# Substitutions in a nanobody against L-fuculose phosphate aldolase

The surface covered by this nanobody centred on a helix near the N-terminus of L-fuculose phosphate aldolase from Gammaproteobacteria. The helix mixed charged and nonpolar side chains and lay beside hydrophobic strand and loop residues.

Target sequence, possibly a partial protein: MERTRLSREIIETCLEMTRLGLNQGTAGNVSTRFENGMLITPSGIPYERMTENMIVFIDGNGKHEEGKLPSSEWRFHMAAYQSRPDANAVVHNHAVHLHGSFHS

Starting nanobody: QVQLQESGGGLVQAGGSLRLSCAASGSIAGSYPAGWYRQAPGKQRELVAAIFRLVGPYYANSVKGRFTISRDNAANTVYLQMNSLKPEDTAVYYCNVISLNEDFKRYEYWGQGTQVTVSS

The two are predicted to dock like this:
Amino acid sequence: MERTRLSREIIETCLEMTRLGLNQGTAGNVSTRFENGMLITPSGIPYERMTENMIVFIDGNGKHEEGKLPSSEWRFHMAAYQSRPDANAVVHNHAVHLHGSFHS
Amino acid sequence: QVQLQESGGGLVQAGGSLRLSCAASGSIAGSYPAGWYRQAPGKQRELVAAIFRLVGPYYANSVKGRFTISRDNAANTVYLQMNSLKPEDTAVYYCNVISLNEDFKRYEYWGQGTQVTVSS
């Protein structure tokens, strides 16, 4: 339930940032804190084809779910969470950097 | 099904402030994505600020540090606080609100615009 809700919000963020020209179809990465790690966009999936079950969990040790390939930039997101204890979401792409501390 | 009521525009001297409001009514609720755009005469409409569910707001470089977008979910209203206004901020300002259904189909709603005029 919580994972599905957050996964949907990740996809919505990807779609809206792409519409605004802030992300490119598969190049941008969006993640959110979840349990002891994070949920992050998968590698190589166009945002308009992405579904909630494609979002990848990576635990606090950097281990991701078997059979799923997270964004190639997942280490950047994990480092951002480690440096920013108040951040609950991260957006990273080659044109724009945003992070979510607004829930605090 | 969604109606947007914009307010808060007007004439102000350079260095002054205005607060724009965009009240949404109808079939929309929660923390929906929203933005403020502006269009000056002879120019293309440009995104000024946007607010998202997960991440902090986006601002165009020309307004960073001067403009603040915010949302009051209980009032179903999005605001744009505009400080330190400059003549180049003169434009019609449009509110934009997005609704996504379960299949991620986008429904866009736009206000009719409110004029902001900044005199020197």
């Amino acid at each position: 339930m919580e994972r599905t809700r957050l996964s949907r919000e990740i996809i919505e963020t990807c779609l809206e940032m792409t519409r605004l020209g802030l992300n490119q179809g598969t190049a941008g990465n969006v993640s959110t804190r979840f349990e002891n790690g994070m949920l992050i966009t998968p590698s190589g999936i166009p945002y308009e084809r992405m579904t909630e079950n494609m979002i990848v969990f990576i635990d606090g040790n950097g281990k991701h779910e078997e059979g799923k390939l997270p964004s190639s930039e997942w280490r950047f997101h994990m480092a951002a969470y480690q440096s920013r204890p108040d951040a609950n979401a991260v957006v990273h792409n080659h044109a724009v950097h945003l992070h979510g501390s607004f829930h605090s | 099904q969604v109606q947007l009521q914009e307010s808060g525009g007007g004439l102000v001297q350079a260095g002054g402030s205005l607060r724009l409001s965009c009240a949404a009514s109808g079939s929309i609720a929660g923390s929906y994505p929203a933005g403020w755009y502006r269009q000056a005469p002879g120019k293309q409409r440009e995104l000024v600020a946007a607010i998202f569910r997960l991440v902090g707001p986006y601002y165009a470089n020309s307004v960073k540090g001067r403009f603040t977008i915010s949302r009051d979910n209980a009032a179903n209203t999005v605001y744009l606080q505009m400080n330190s206004l400059k003549p180049e901020d003169t434009a019609v300002y449009y509110c934009n609100v997005i609704s996504l259904n379960e299949d991620f189909k986008r429904y866009e709603y736009w206000g009719q615009g409110t004029q902001v005029t900044v005199s020197s």

Residues are numbered sequentially along each chain, not by an antibody scheme. All structures and outcomes here were computed, and no affinity was measured. Each variant was compared with the parent sequence, the best design up to that point.

## Y32N

Binder Y32, in CDR1, had no steady target contact. Asparagine was predicted to improve binding and was carried forward. N32 also lacked a steady contact, and binder N96, I98 and E108 lost theirs with target R19, so the contacts did not explain the gain.

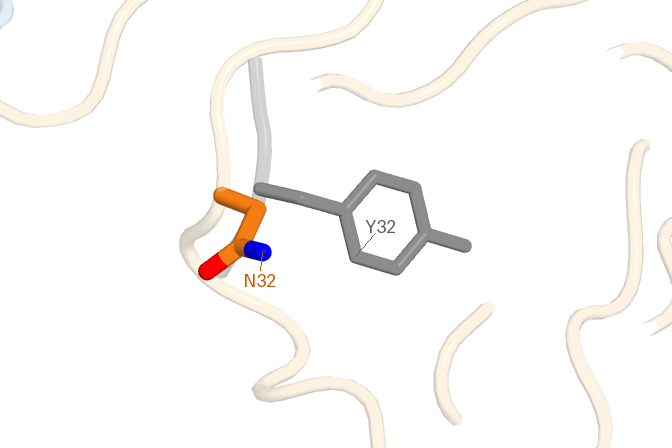
Y32N, with the old side chain gray and the new one orange; target residues, blue in these close-ups, are too distant to appear. These views use one predicted model apiece and draw its polar contacts as dashes; the text goes by what most predictions agree on, which may be fewer bonds.

## R53K and N101D

Binder R53, in CDR2, lay against target E9 and formed a salt bridge with E12. The backbone of binder N101, in CDR3, hydrogen-bonded to target R8. The pair left predicted binding about the same and was not kept. Both polar contacts survived, probably because lysine retains the positive charge and a backbone bond needs no particular side chain.

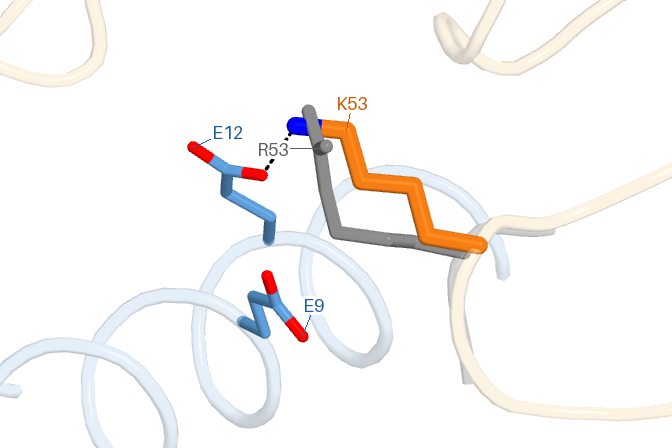
R53K beside target E9 and E12.

## G56N

Binder G56, in CDR2, shared a backbone hydrogen bond with target H99. Asparagine made little difference to predicted binding, and the parent stayed. The bond disappeared while binder V55 reached target T13, suggesting that it was dispensable or readily offset.

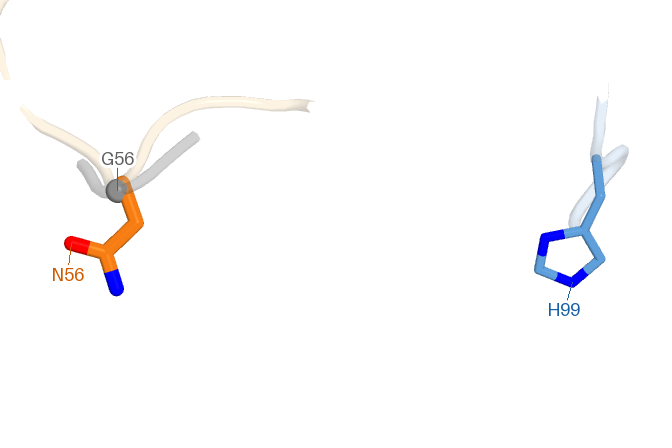
G56N near target H99.

## R53Y

This substitution replaced the binder arginine that touched target E9 and paired with E12. It was predicted to impair binding and was dropped. Tyrosine rested against both glutamates but could form no salt bridge. Since lysine had been tolerated, positive charge seemed to matter here.

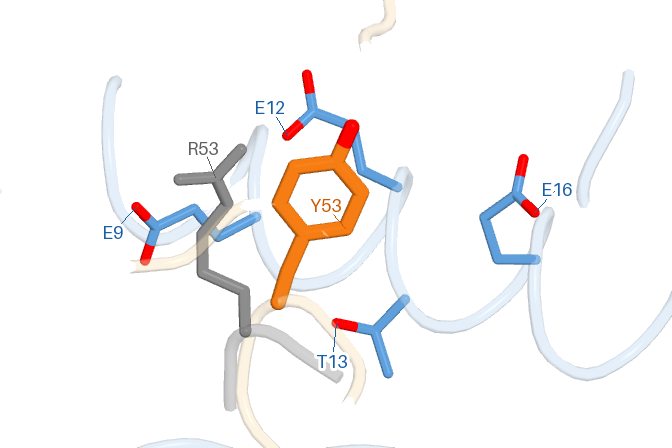
R53Y with target E9, E12, T13 and E16.

## Y58I

Binder Y58, in CDR2, contacted target L22. With isoleucine, predicted binding was essentially unchanged, so tyrosine remained. I58 still met L22, although the pose shifted and binder F52 lost that leucine. An aliphatic side chain apparently sufficed.

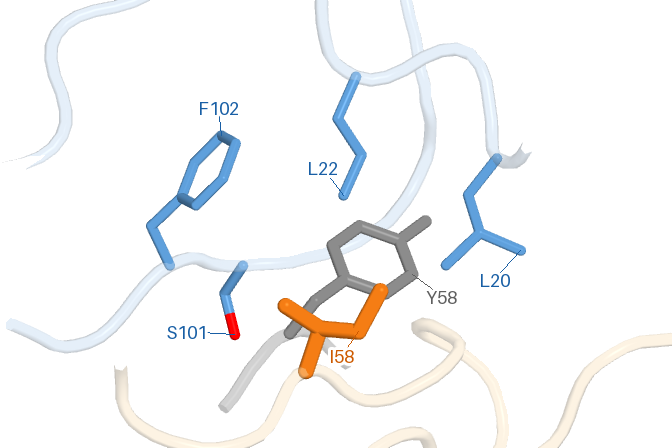
Y58I with target L20, L22, S101 and F102.

## F52K

The ring of binder F52, in CDR2, sat against target E16, M17, L20 and L22. Lysine was predicted to impair binding severely and was rejected. No reliable pose emerged, so new contacts could not be assessed. Placing a charge against this mostly nonpolar patch was probably costly.

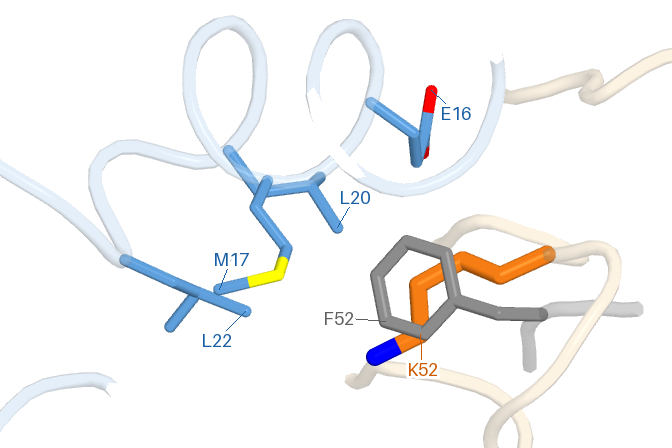
F52K with target E16, M17, L20 and L22.

## L54T

Binder L54, also in CDR2, nestled against target E9, I10 and F102. A large loss of predicted binding followed the substitution, which was discarded. The complex could not be modelled with confidence. Threonine, shorter and more polar, may have been unable to fill leucine's place.

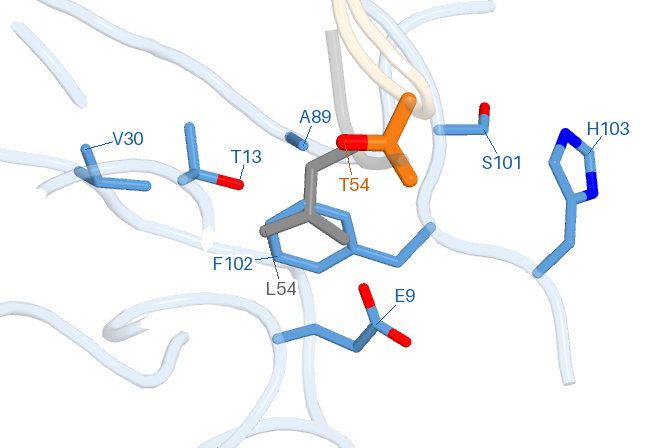
L54T with surrounding target residues, including E9, T13 and F102.

## F104S

Binder F104, in CDR3, covered target R8, I11, L15 and E52. Serine was predicted to impair binding and was not adopted. It made no steady contact, and binder N101 lost its bond to target R8. New nonpolar contacts elsewhere apparently could not replace the broad surface of the ring.

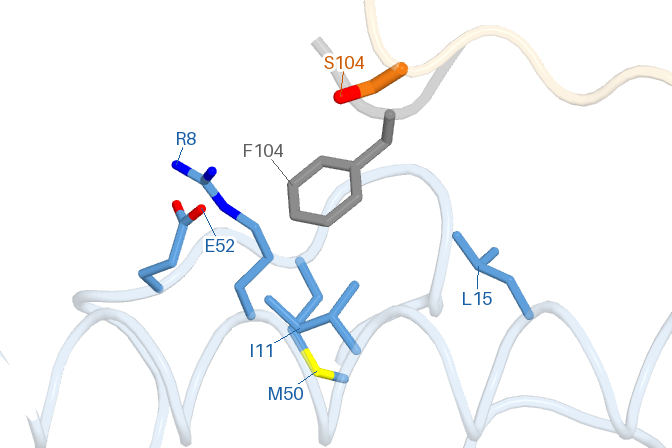
F104S with target R8, I11, L15, M50 and E52.

## L54F and V55I

Binder L54 touched target E9, I10 and F102, while its CDR2 neighbour V55 touched target A89, V91 and L98. Together, the substitutions were predicted to impair binding, and the parent was retained. F54 left I10 and F102 to lie against target E9 and E12, and I55 met target T13, V91 and F102. The larger pair may have fitted poorly, but neither substitution could be blamed individually.

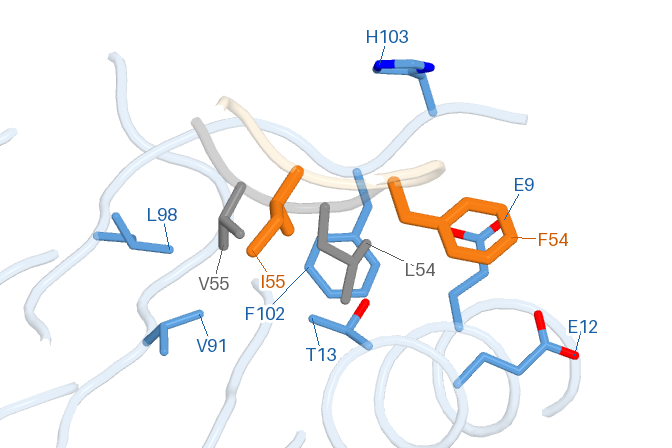
L54F and V55I with nearby target residues, including E9, E12, T13, V91 and F102.

## L100Y

Binder L100, in CDR3, only grazed target E12, L15 and E16. Tyrosine was predicted to improve binding, and this variant became the parent sequence. Y100 settled against those same residues and hydrogen-bonded to E16. Its ring probably supplied the missing reach, with a hydroxyl suited to the acidic surroundings.

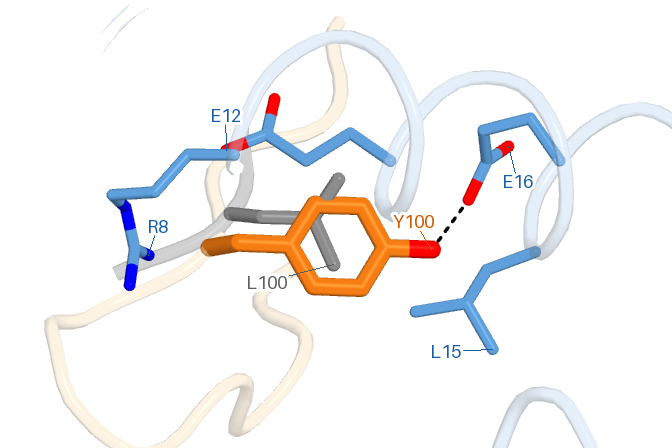
L100Y with target R8, E12, L15 and E16.

## I98P

Binder I98, in CDR3, leaned on target E16. Proline had little effect on predicted binding and was not retained. P98 kept that contact. Elsewhere, binder N32 gained a hydrogen bond to target T13 and binder R53 a salt bridge to target E9, while binder F52 lost target E16 and L20. These changes may have balanced out.

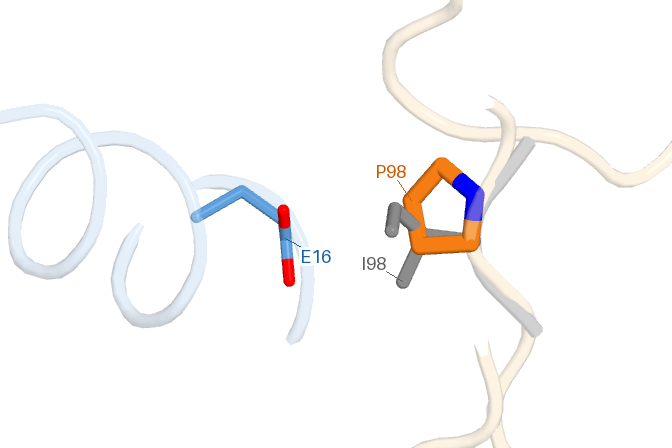
I98P beside target E16.

## Y100E

Binder Y100 lay across target E12, L15 and E16, hydrogen-bonding to the last. Glutamate was predicted to impair binding greatly, so tyrosine stayed. E100 found no steady partner, the pose shifted, and binder N101 and E102 lost their backbone bonds to target R8. Repulsion from the target glutamates likely compounded the loss of the ring.

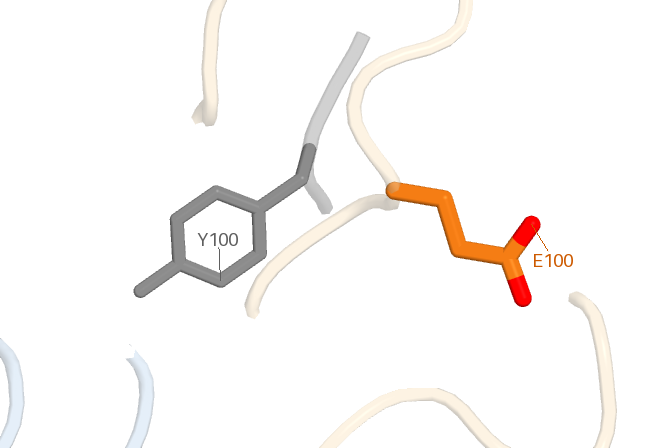
Y100E, with the old binder laid onto the new pose and no target residue near enough to draw.

## R106D

Binder R106, in CDR3, formed a salt bridge with target E16 but also pressed against the like-charged target R19. Predicted binding held roughly level with aspartate, and the parent stood. D106 merely brushed R19. Losing an attraction and a repulsion together may have had little net effect.

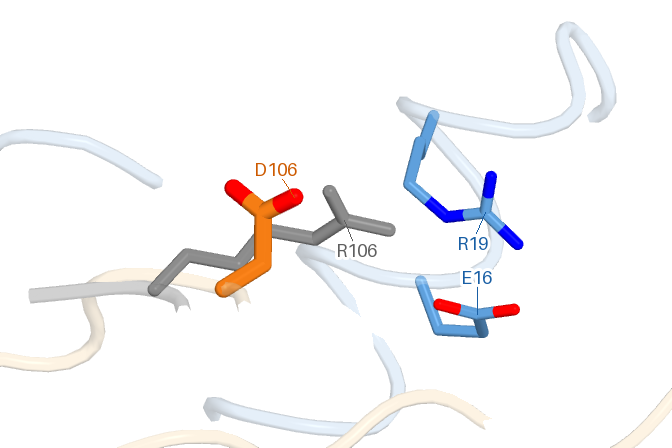
R106D with target E16 and R19.

## Y100W and F104Y

Binder Y100 contacted target E12, L15 and E16, while binder F104 contacted target R8, I11, E12 and E52. The combination was predicted to impair binding and was set aside. W100 lost L15 and the hydrogen bond to E16, whereas Y104 gained L15 and a hydrogen bond to E52. The lost bond was a plausible cause, though the substitutions were not tested separately.

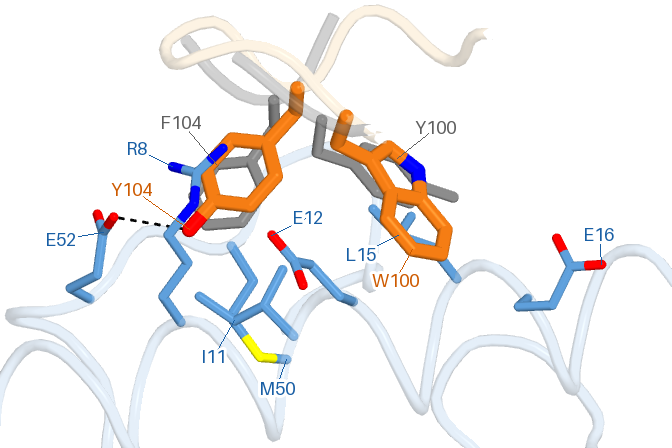
Y100W and F104Y with target residues including R8, I11, E12, L15, E16 and E52.

## P33K

Binder P33, in CDR1, rested on target E16. Lysine left predicted binding much as before and was not carried forward. K33 touched target E16 and L20 but formed no salt bridge, which may be why its charge brought no benefit.

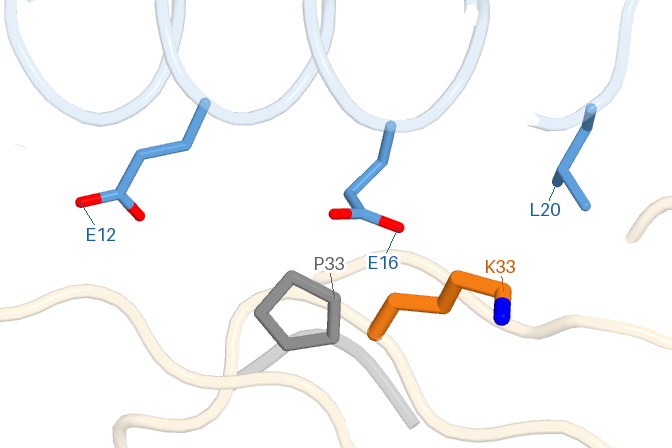
P33K with target E12, E16 and L20.

## G56Y

In this parent, binder G56 had no steady target contact. Tyrosine was predicted to be roughly neutral for binding, and glycine remained. Y56 reached target L98 and H99, and binder V55 replaced F52 against target M17. As with asparagine, the position seemed permissive, and added contact brought no clear gain.

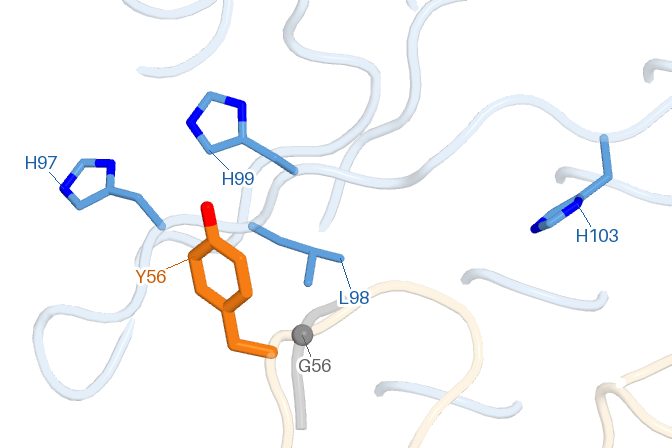
G56Y with target H97, L98, H99 and H103.

## S31A and I98V

Binder S31, in CDR1, made no steady target contact, and binder I98 touched target E16. This pair was predicted to improve binding and entered the parent sequence. A31 remained without a steady partner, and V98 kept E16. The surrounding gains and losses matched those of the neutral I98P variant, so they did not explain the improvement, and neither substitution could be credited alone.

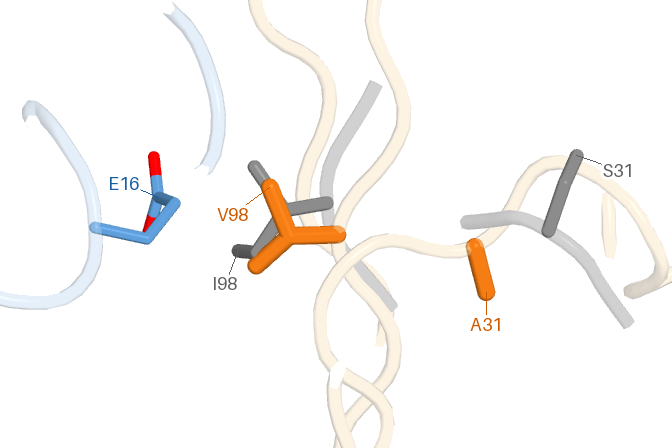
S31A and I98V with target E16.

## F104Y and R106P

Binder F104 lay against target R8 and I11, while binder R106 paired with target E16 and touched R19. Predicted binding was impaired in this variant, which was not kept. Y104 added target E12 and L15 and hydrogen-bonded to E52, while P106 kept R19 but lost the salt bridge. Proline may have constrained the loop, or the added hydroxyl may have been unfavourable, since F104Y appeared in both this pair and the earlier impaired one.

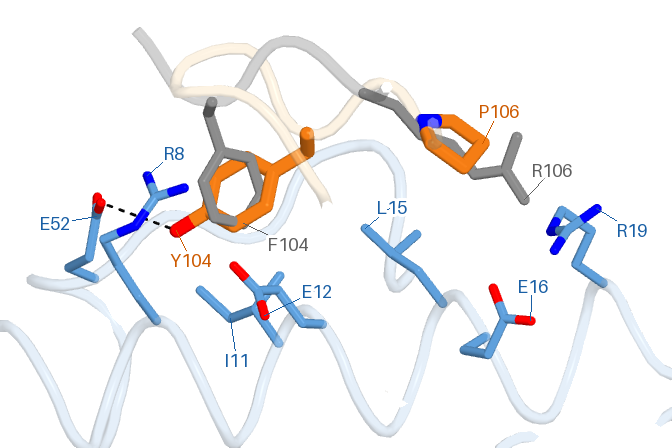
F104Y and R106P with target residues including R8, I11, E16, R19 and E52.

## The final design and what this target wants

The best design carried S31A, Y32N, I98V and L100Y. It was predicted to bind far better than the starting nanobody, with moderate confidence in the modelled interface.

Final sequence: QVQLQESGGGLVQAGGSLRLSCAASGSIAGANPAGWYRQAPGKQRELVAAIFRLVGPYYANSVKGRFTISRDNAANTVYLQMNSLKPEDTAVYYCNVVSYNEDFKRYEYWGQGTQVTVSS

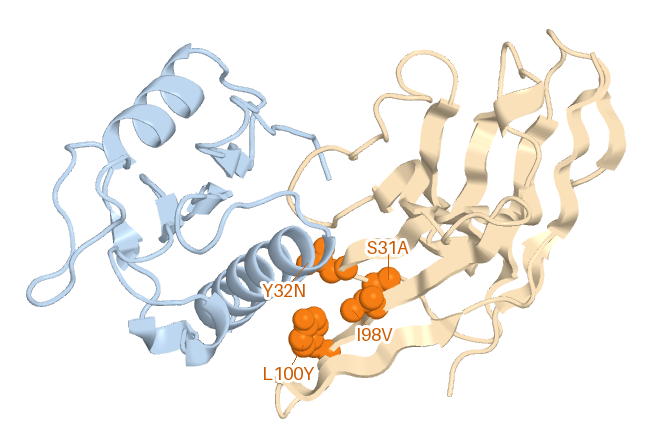
The final complex, with the target pale blue, the binder pale orange and side chains that differ from the start as orange spheres.

The predictions favored an interface carried by binder positions 52, 53, 54, 100 and 104. In CDR2, they favored phenylalanine at 52 against target M17 and L22, leucine at 54 against target E9 and I10, and a positive charge at 53 near target E9 and E12. In CDR3, they favored tyrosine at 100, covering target E12 and L15 and hydrogen-bonding to E16, and phenylalanine at 104 against target R8 and I11.

Asparagine was preferred to tyrosine at binder position 32, and in the final model it hydrogen-bonded to target E12 and T13. Binder A31 and V98 were favored as a pair, while positions 33, 56, 58 and 106 tolerated the single substitutions tried.

In the binder, the predictions argued against a charge at 52, an acid at 100, small polar residues at 54 or 104, and loss of the charge at 53. Enlarging 54 and 55 together, or 100 and 104 together, was also disfavored.